The target is a putative squalene/phytoene synthase from Dothideomycetes fungi, or possibly one domain of it. Its binding site is mostly helical, with hydrophobic side chains bordered by arginines.

Target sequence: MPLNYDSPSFTLQTFIPPHARDAYLAIRAFNIDVARVADQTSNTTVGRMRMQFWRDAVTRALQGSPPKEPVAVLLAHAAESLNARTGGHARLGKSWFLRIISEREKALGNPPFANLAALESLCH

Starting design, a 63-residue minibinder: DEDDEELAEDLENAIYIFKEALKSSGGEWPDDAREDFEYMLSLYSRLKGDPEIFDRYYSELLS

Modelled complex:
Amino acid sequence: MPLNYDSPSFTLQTFIPPHARDAYLAIRAFNIDVARVADQTSNTTVGRMRMQFWRDAVTRALQGSPPKEPVAVLLAHAAESLNARTGGHARLGKSWFLRIISEREKALGNPPFANLAALESLCH
Amino acid sequence: DEDDEELAEDLENAIYIFKEALKSSGGEWPDDAREDFEYMLSLYSRLKGDPEIFDRYYSELLS
């Protein structure tokens, strides 16, 4: 398993900044849209259905077959560009996106994480 | 678990992507981008069991 992040000369060194910008923007847009699920739904069942949509969308986007959703299309483009340039060594991995979705799903029915932490502070 | 190693690798790539993009932005970071970066670093540090990872990456970004 190539987890040698302690060396600055490993494969990520070949990563070109323009490809990082596209991937960065895709990740930022994804985070915004998933965070908005809680703001846009008061019903946790609907919110969980939208989280499942995002799980499927991410999976399909990273396989090269995104749904007709602008952020999913952006992810697919960024992942393809990154994979082609680095031979798969610096990829947008599905596991990270799925972890973000699961963490946001746990928070459905409550305020955003910052609000929850602030609420607990006030109670002390 | 073996999912933790795959997640750690994926996080390392995402952290690198954010670091490079944020460094090239001239040092001005939207608050939500900083929060995302800090979240990724906290999760990565926890997965690796190495709190120095957070300080290493975050301090390099700020300097």

The site includes the target's Tyr24, Ile27 and Arg28, along with a second stretch bearing Arg91, Ser95, Trp96 and Arg99. All structures and binding outcomes here are computed, not measured.

Round 1 makes I53T in the binder's third helix, where Ile53 has no lasting contact with the target. What does this do to predicted binding?

Result: Essentially nothing. Thr53 also stays clear of the target, although the binder shifts in the site. The starting design remains the running best.

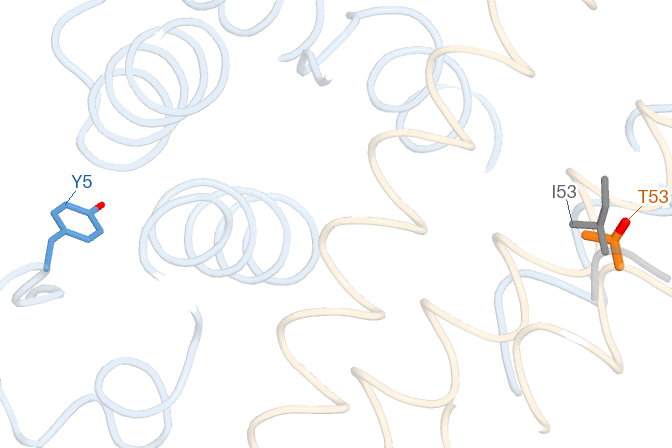
I53T near target Tyr5, with the old side chain in gray, the new one in orange and the target in blue. In every panel, a dashed line is a polar contact in that particular model; the text goes by what most predictions agree on, which may be fewer bonds.

Round 2 makes F18Y in the first helix, where Phe18 rests against target Tyr24, Ile27 and Arg28. How does this variant fare against the running best?

Result: It is predicted to fare better and is kept. Tyr18 retains target Tyr24 and Ile27, while the binder shifts and its Pro30 meets target Arg28. The added hydroxyl may encourage a better seating without sacrificing aromatic packing.

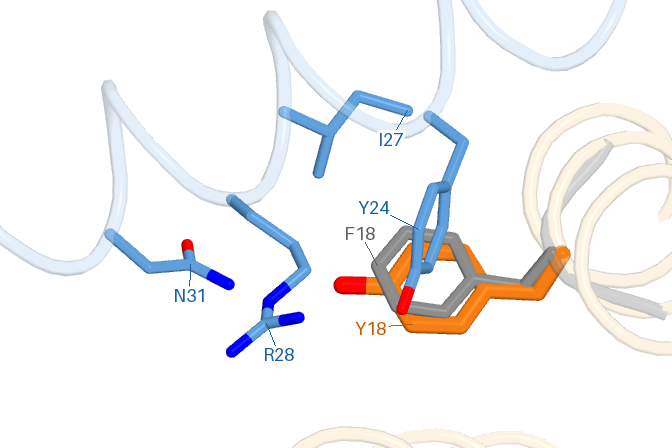
F18Y with target Tyr24, Ile27, Arg28 and Asn31.

Round 3 makes E9R in the first helix, where Glu9 has no regular target partner. Is modelled binding better or worse?

Result: Neither, so Glu9 stays. Arg9 lies near the similarly charged target Arg91, but these flexible side chains may adjust at little cost.

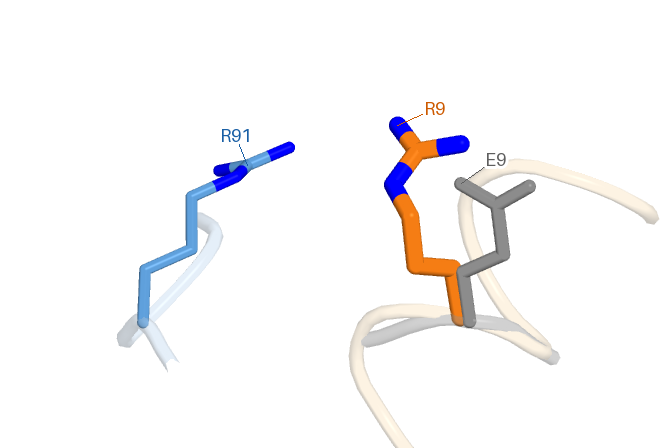
E9R with target Arg91.

Round 4 makes A14N in the first helix, where Ala14 touches target Trp96. Would ordering this variant be expected to give a better binder?

Result: Yes, and A14N joins F18Y in the running best. Asn14 lies against target Ile27, and binder Arg46 reaches target His124. The somewhat longer side chain may fill space that alanine leaves open.

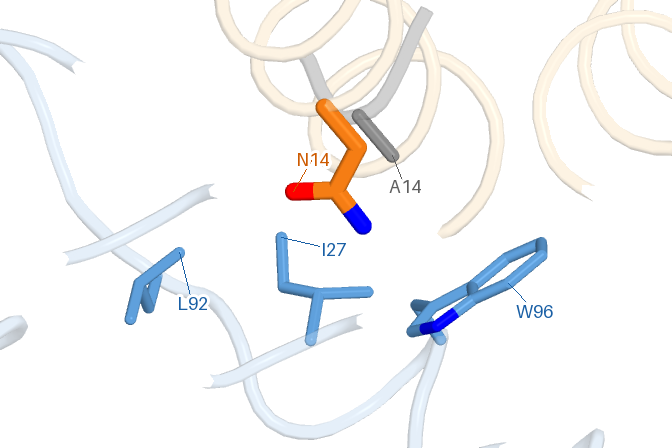
A14N with target Ile27, Leu92 and Trp96.

Round 5 makes P30Y in the loop after the first helix, where Pro30 leans on target Arg28. Does it enhance computed binding?

Result: No, it reduces it sharply, leaving no reliable placement on the target. Proline probably shapes this loop in a way that bulky tyrosine cannot, and it stays.

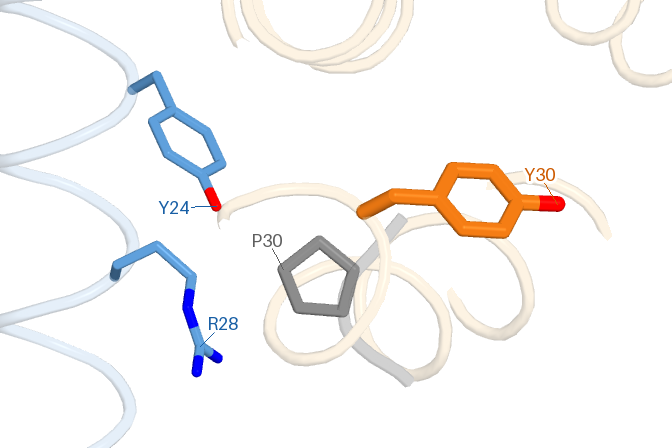
P30Y with target Tyr24 and Arg28.

Round 6 makes E12L in the first helix, where Glu12 touches target Pro8. Is the variant predicted to bind more strongly?

Result: No, it appears weaker and is dropped. Leu12 touches target Ser9 instead, and binder Leu7 loses target Trp96. This edge of the site may suit a polar side chain better.

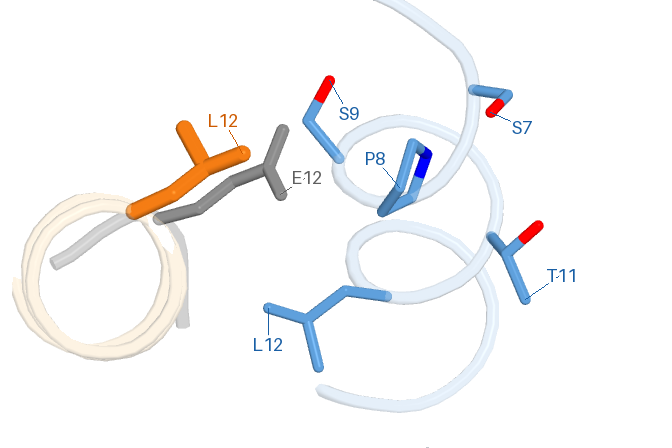
E12L with target Pro8, Ser9 and Leu12.

Round 7 makes Y16I+D36S. In the first helix, Tyr16 lies against target Leu12 and Gln13; in the second, Asp36 hydrogen-bonds to target Asn31. What happens to predicted binding?

Result: It is badly impaired, with no dependable binding arrangement, and neither mutation is kept. Losing the broad ring, shortening the hydrogen-bonding side chain or both could be responsible.

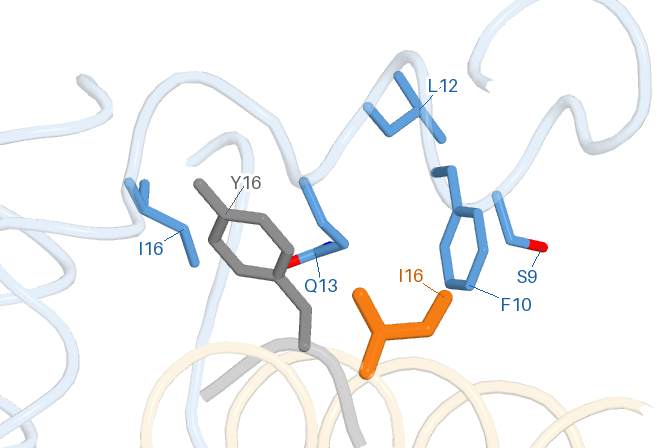
Y16I with target Leu12, Gln13 and their neighbors.

Round 8 makes L7M+L11M in the first helix. Leu7 nestles against target Ser95, Trp96 and Arg99, and Leu11 touches the same tryptophan. How does the pair fare in the prediction?

Result: Far worse, and the binder's position becomes uncertain. Branched leucine may fit around the tryptophan better than flexible methionine, though the two mutations cannot be judged separately. Both leucines stay.

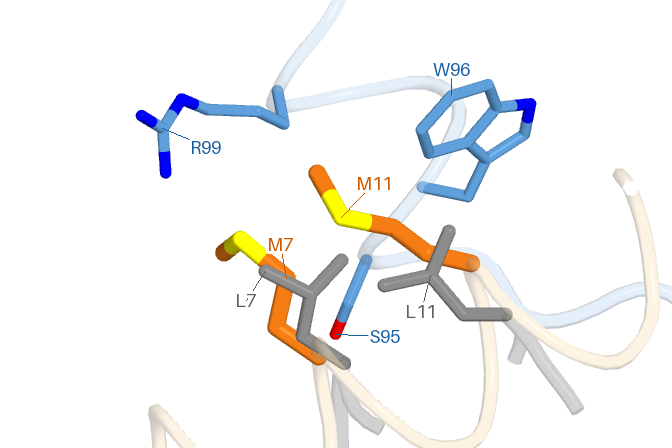
L7M+L11M with target Ser95, Trp96 and Arg99.

Round 9 makes D32S in the second helix, where Asp32 forms a salt bridge with target Arg28. Does this leave modelled binding better or worse?

Result: Worse, so Asp32 stays. Ser32 hydrogen-bonds to the arginine and binder Asp36 takes over the salt bridge, but binder Asp10 loses its own bridge to target Arg91. The rearrangement seems not to make up for the missing charge.

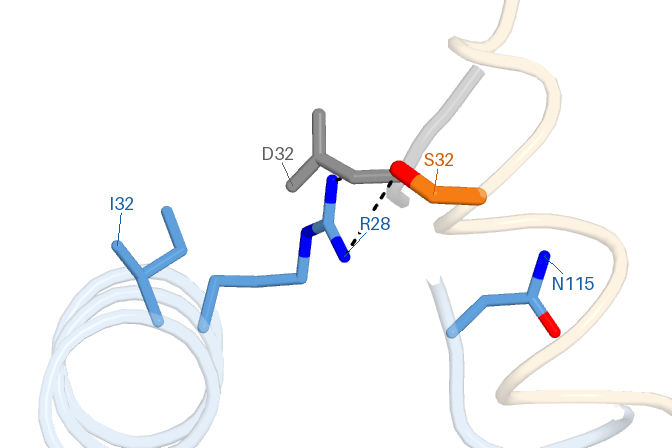
D32S with target Arg28, Ile32 and Asn115.

Round 10 makes E28R+W29I in the loop after the first helix, where neither Glu28 nor Trp29 consistently touches the target. Should this pair be expected to give a better binder?

Result: Yes, and both mutations enter the running best. Neither new residue engages the target, but binder Glu6 gains a hydrogen bond to target Ser95, and binder Asp32 adds packing against target Arg28. The effect may be indirect, through loop shape, and neither mutation can be credited alone.

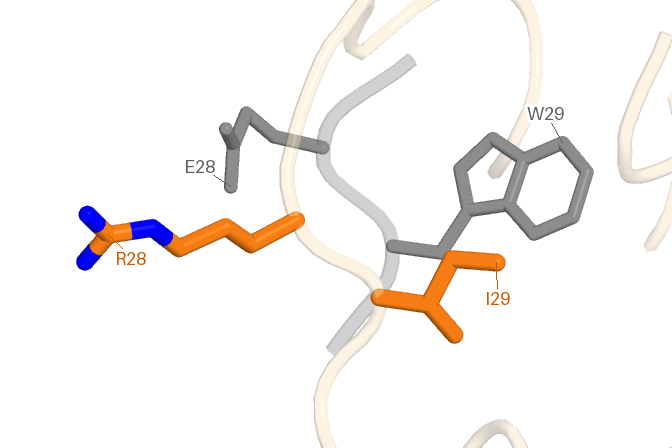
E28R+W29I, with no target residue near enough to draw.

Round 11 makes E20Y in the first helix, where Glu20 only grazes target Ala20. Does the mutation enhance predicted binding?

Result: No, it reduces it greatly and is discarded. Tyr20 settles against target Pro17 and Ala20, while binder Ile17 loses that alanine and binder Glu6 loses target Ser95. The large ring may nudge the helix out of its favored position.

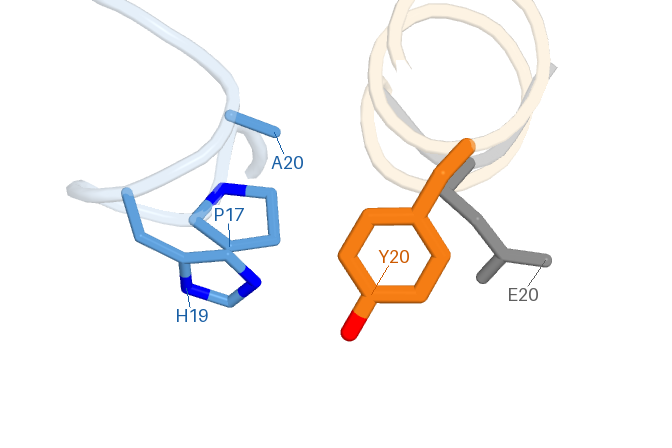
E20Y with target Pro17, His19 and Ala20, the old binder overlaid on the new pose.

Round 12 makes S24G near the end of the first helix, where Ser24 has no lasting target contact. Is stronger binding predicted?

Result: No, it appears weaker, so Ser24 stays. Gly24 makes no contact either, but among other shifts, binder Asn14 loses target Ile27, and binder Tyr16 and Ile17 lose target Phe15. Glycine may loosen the end of the helix.

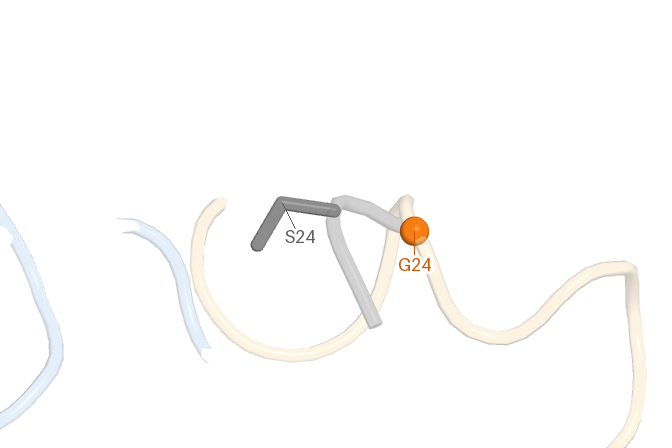
S24G, with the old binder overlaid on the new pose and no target residue near enough to draw.

Round 13 makes Y39E in the second helix, where Tyr39 rests on target Ile100. What is the effect on computed binding?

Result: It is impaired, and Tyr39 stays. Glu39 merely brushes target Arg104. A charged side chain is probably a poor substitute for a ring covering hydrophobic surface.

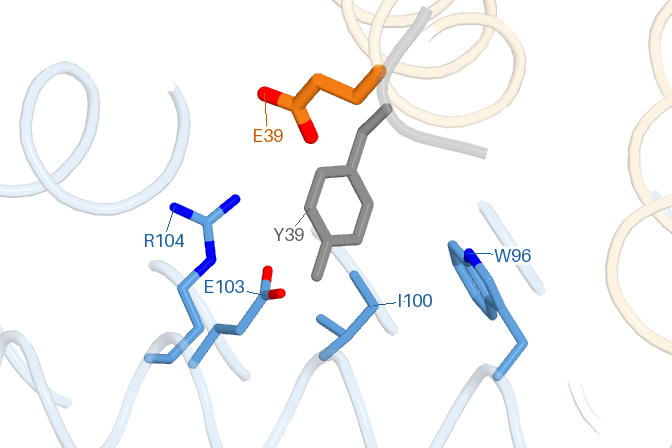
Y39E with target Trp96, Ile100, Glu103 and Arg104.

Round 14 makes N14D+A33M. Asn14 in the first helix touches target Ile27, and Ala33 in the second touches target Tyr24. How does the variant compare with the running best?

Result: It is predicted to fare far worse and is dropped, with no trustworthy complex emerging. A charge beside the isoleucine, crowding at the tyrosine or both could explain this.

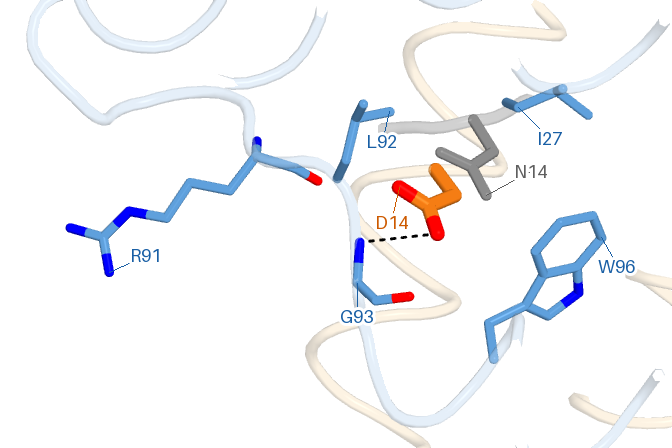
N14D with target Ile27, Arg91, Leu92, Gly93 and Trp96.

Round 15 makes A33G, removing the second-helix methyl group that meets target Tyr24. Is predicted binding better or worse?

Result: Much worse, and the binder cannot be placed reliably. Ala33 stays; it probably supplies both a snug contact and helix stability that glycine lacks.

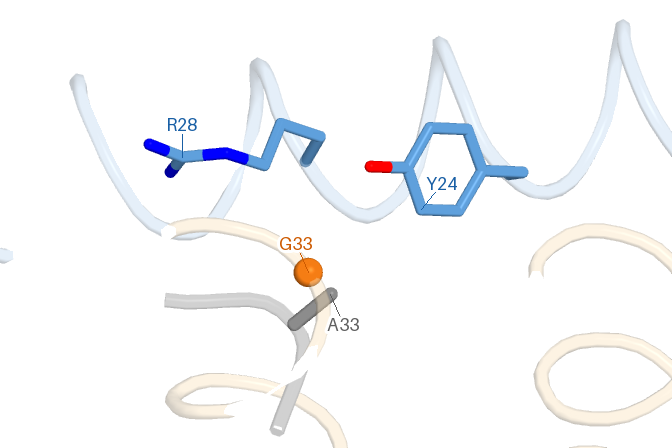
A33G with target Tyr24 and Arg28.

Round 16 makes L7S, changing the first-helix leucine that touches target Ser95, Trp96 and Arg99. Would this be a better binder to order?

Result: No, a far worse one is predicted, with no settled position on the target. Small, polar serine probably cannot replace the hydrophobic packing of Leu7, which stays.

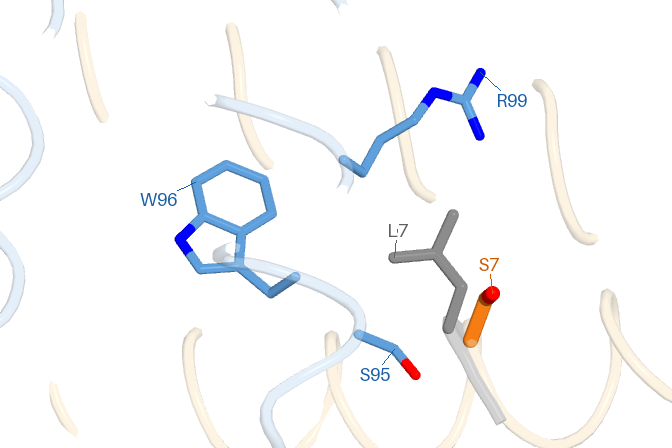
L7S with target Ser95, Trp96 and Arg99, the variant overlaid on the earlier design's pose.

Round 17 makes A21E in the first helix, where Ala21 sits against target Tyr24. Does it enhance modelled binding?

Result: No, it reduces it and is not kept. Glu21 still touches the tyrosine and adds a salt bridge to target Arg21. However, binder Tyr16 and Ile17 lose target Phe15, and binder Tyr18 loses a hydrogen bond to the backbone of target Arg28. Fitting the longer side chain may cost more than the salt bridge returns.

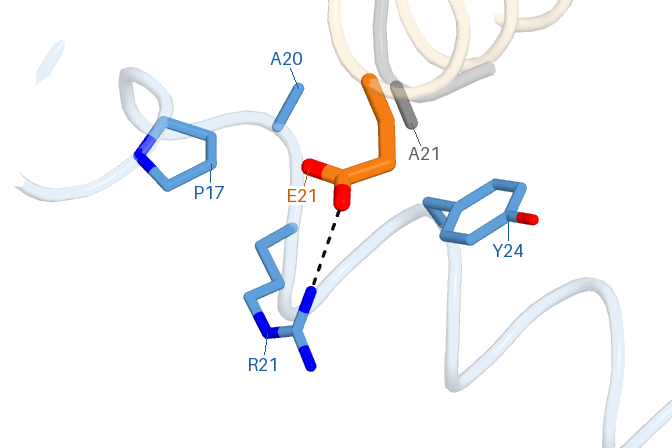
A21E with target Pro17, Ala20, Arg21 and Tyr24.

The best design overall is that of round 10, carrying A14N+F18Y+E28R+W29I. It is predicted to bind far better than the starting design, and its interface is modelled with confidence.

Final sequence: DEDDEELAEDLENNIYIYKEALKSSGGRIPDDAREDFEYMLSLYSRLKGDPEIFDRYYSELLS

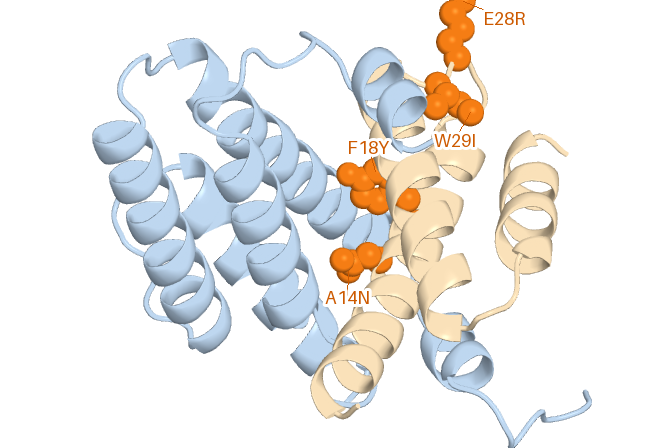
The final complex, with the target in pale blue, the binder in pale orange and the side chains of A14N+F18Y+E28R+W29I as orange spheres.

What does this target want from a binder? The predictions favor hydrophobic cover over two patches. On one, binder Leu7, Leu11 and Met40 gather around target Trp96, with the ring of binder Tyr39 on target Ile100. On the other, binder Ile17, Tyr18 and Leu22 surround target Tyr24, along with small alanines at binder positions 21 and 33. Beside target Ile27, tyrosine is preferred to phenylalanine at binder position 18, and asparagine to alanine at 14.

Around these patches, the favored design uses acidic side chains: binder Asp10 pairs with target Arg91 and binder Asp32 with target Arg28, while binder Glu6 and Asp36 hydrogen-bond to target Ser95 and Asn31, respectively. The binder's loop does best with Pro30 retained and with Arg28 and Ile29 together.

The predictions argue against glycine at binder positions 24 and 33, serine at 7 and 32, leucine at 12, tyrosine at 20 and 30, and glutamate at 21 and 39. They also disfavor the pairs Y16I+D36S, L7M+L11M and N14D+A33M. A new contact, even a salt bridge, may not pay if it disturbs the packing already in place.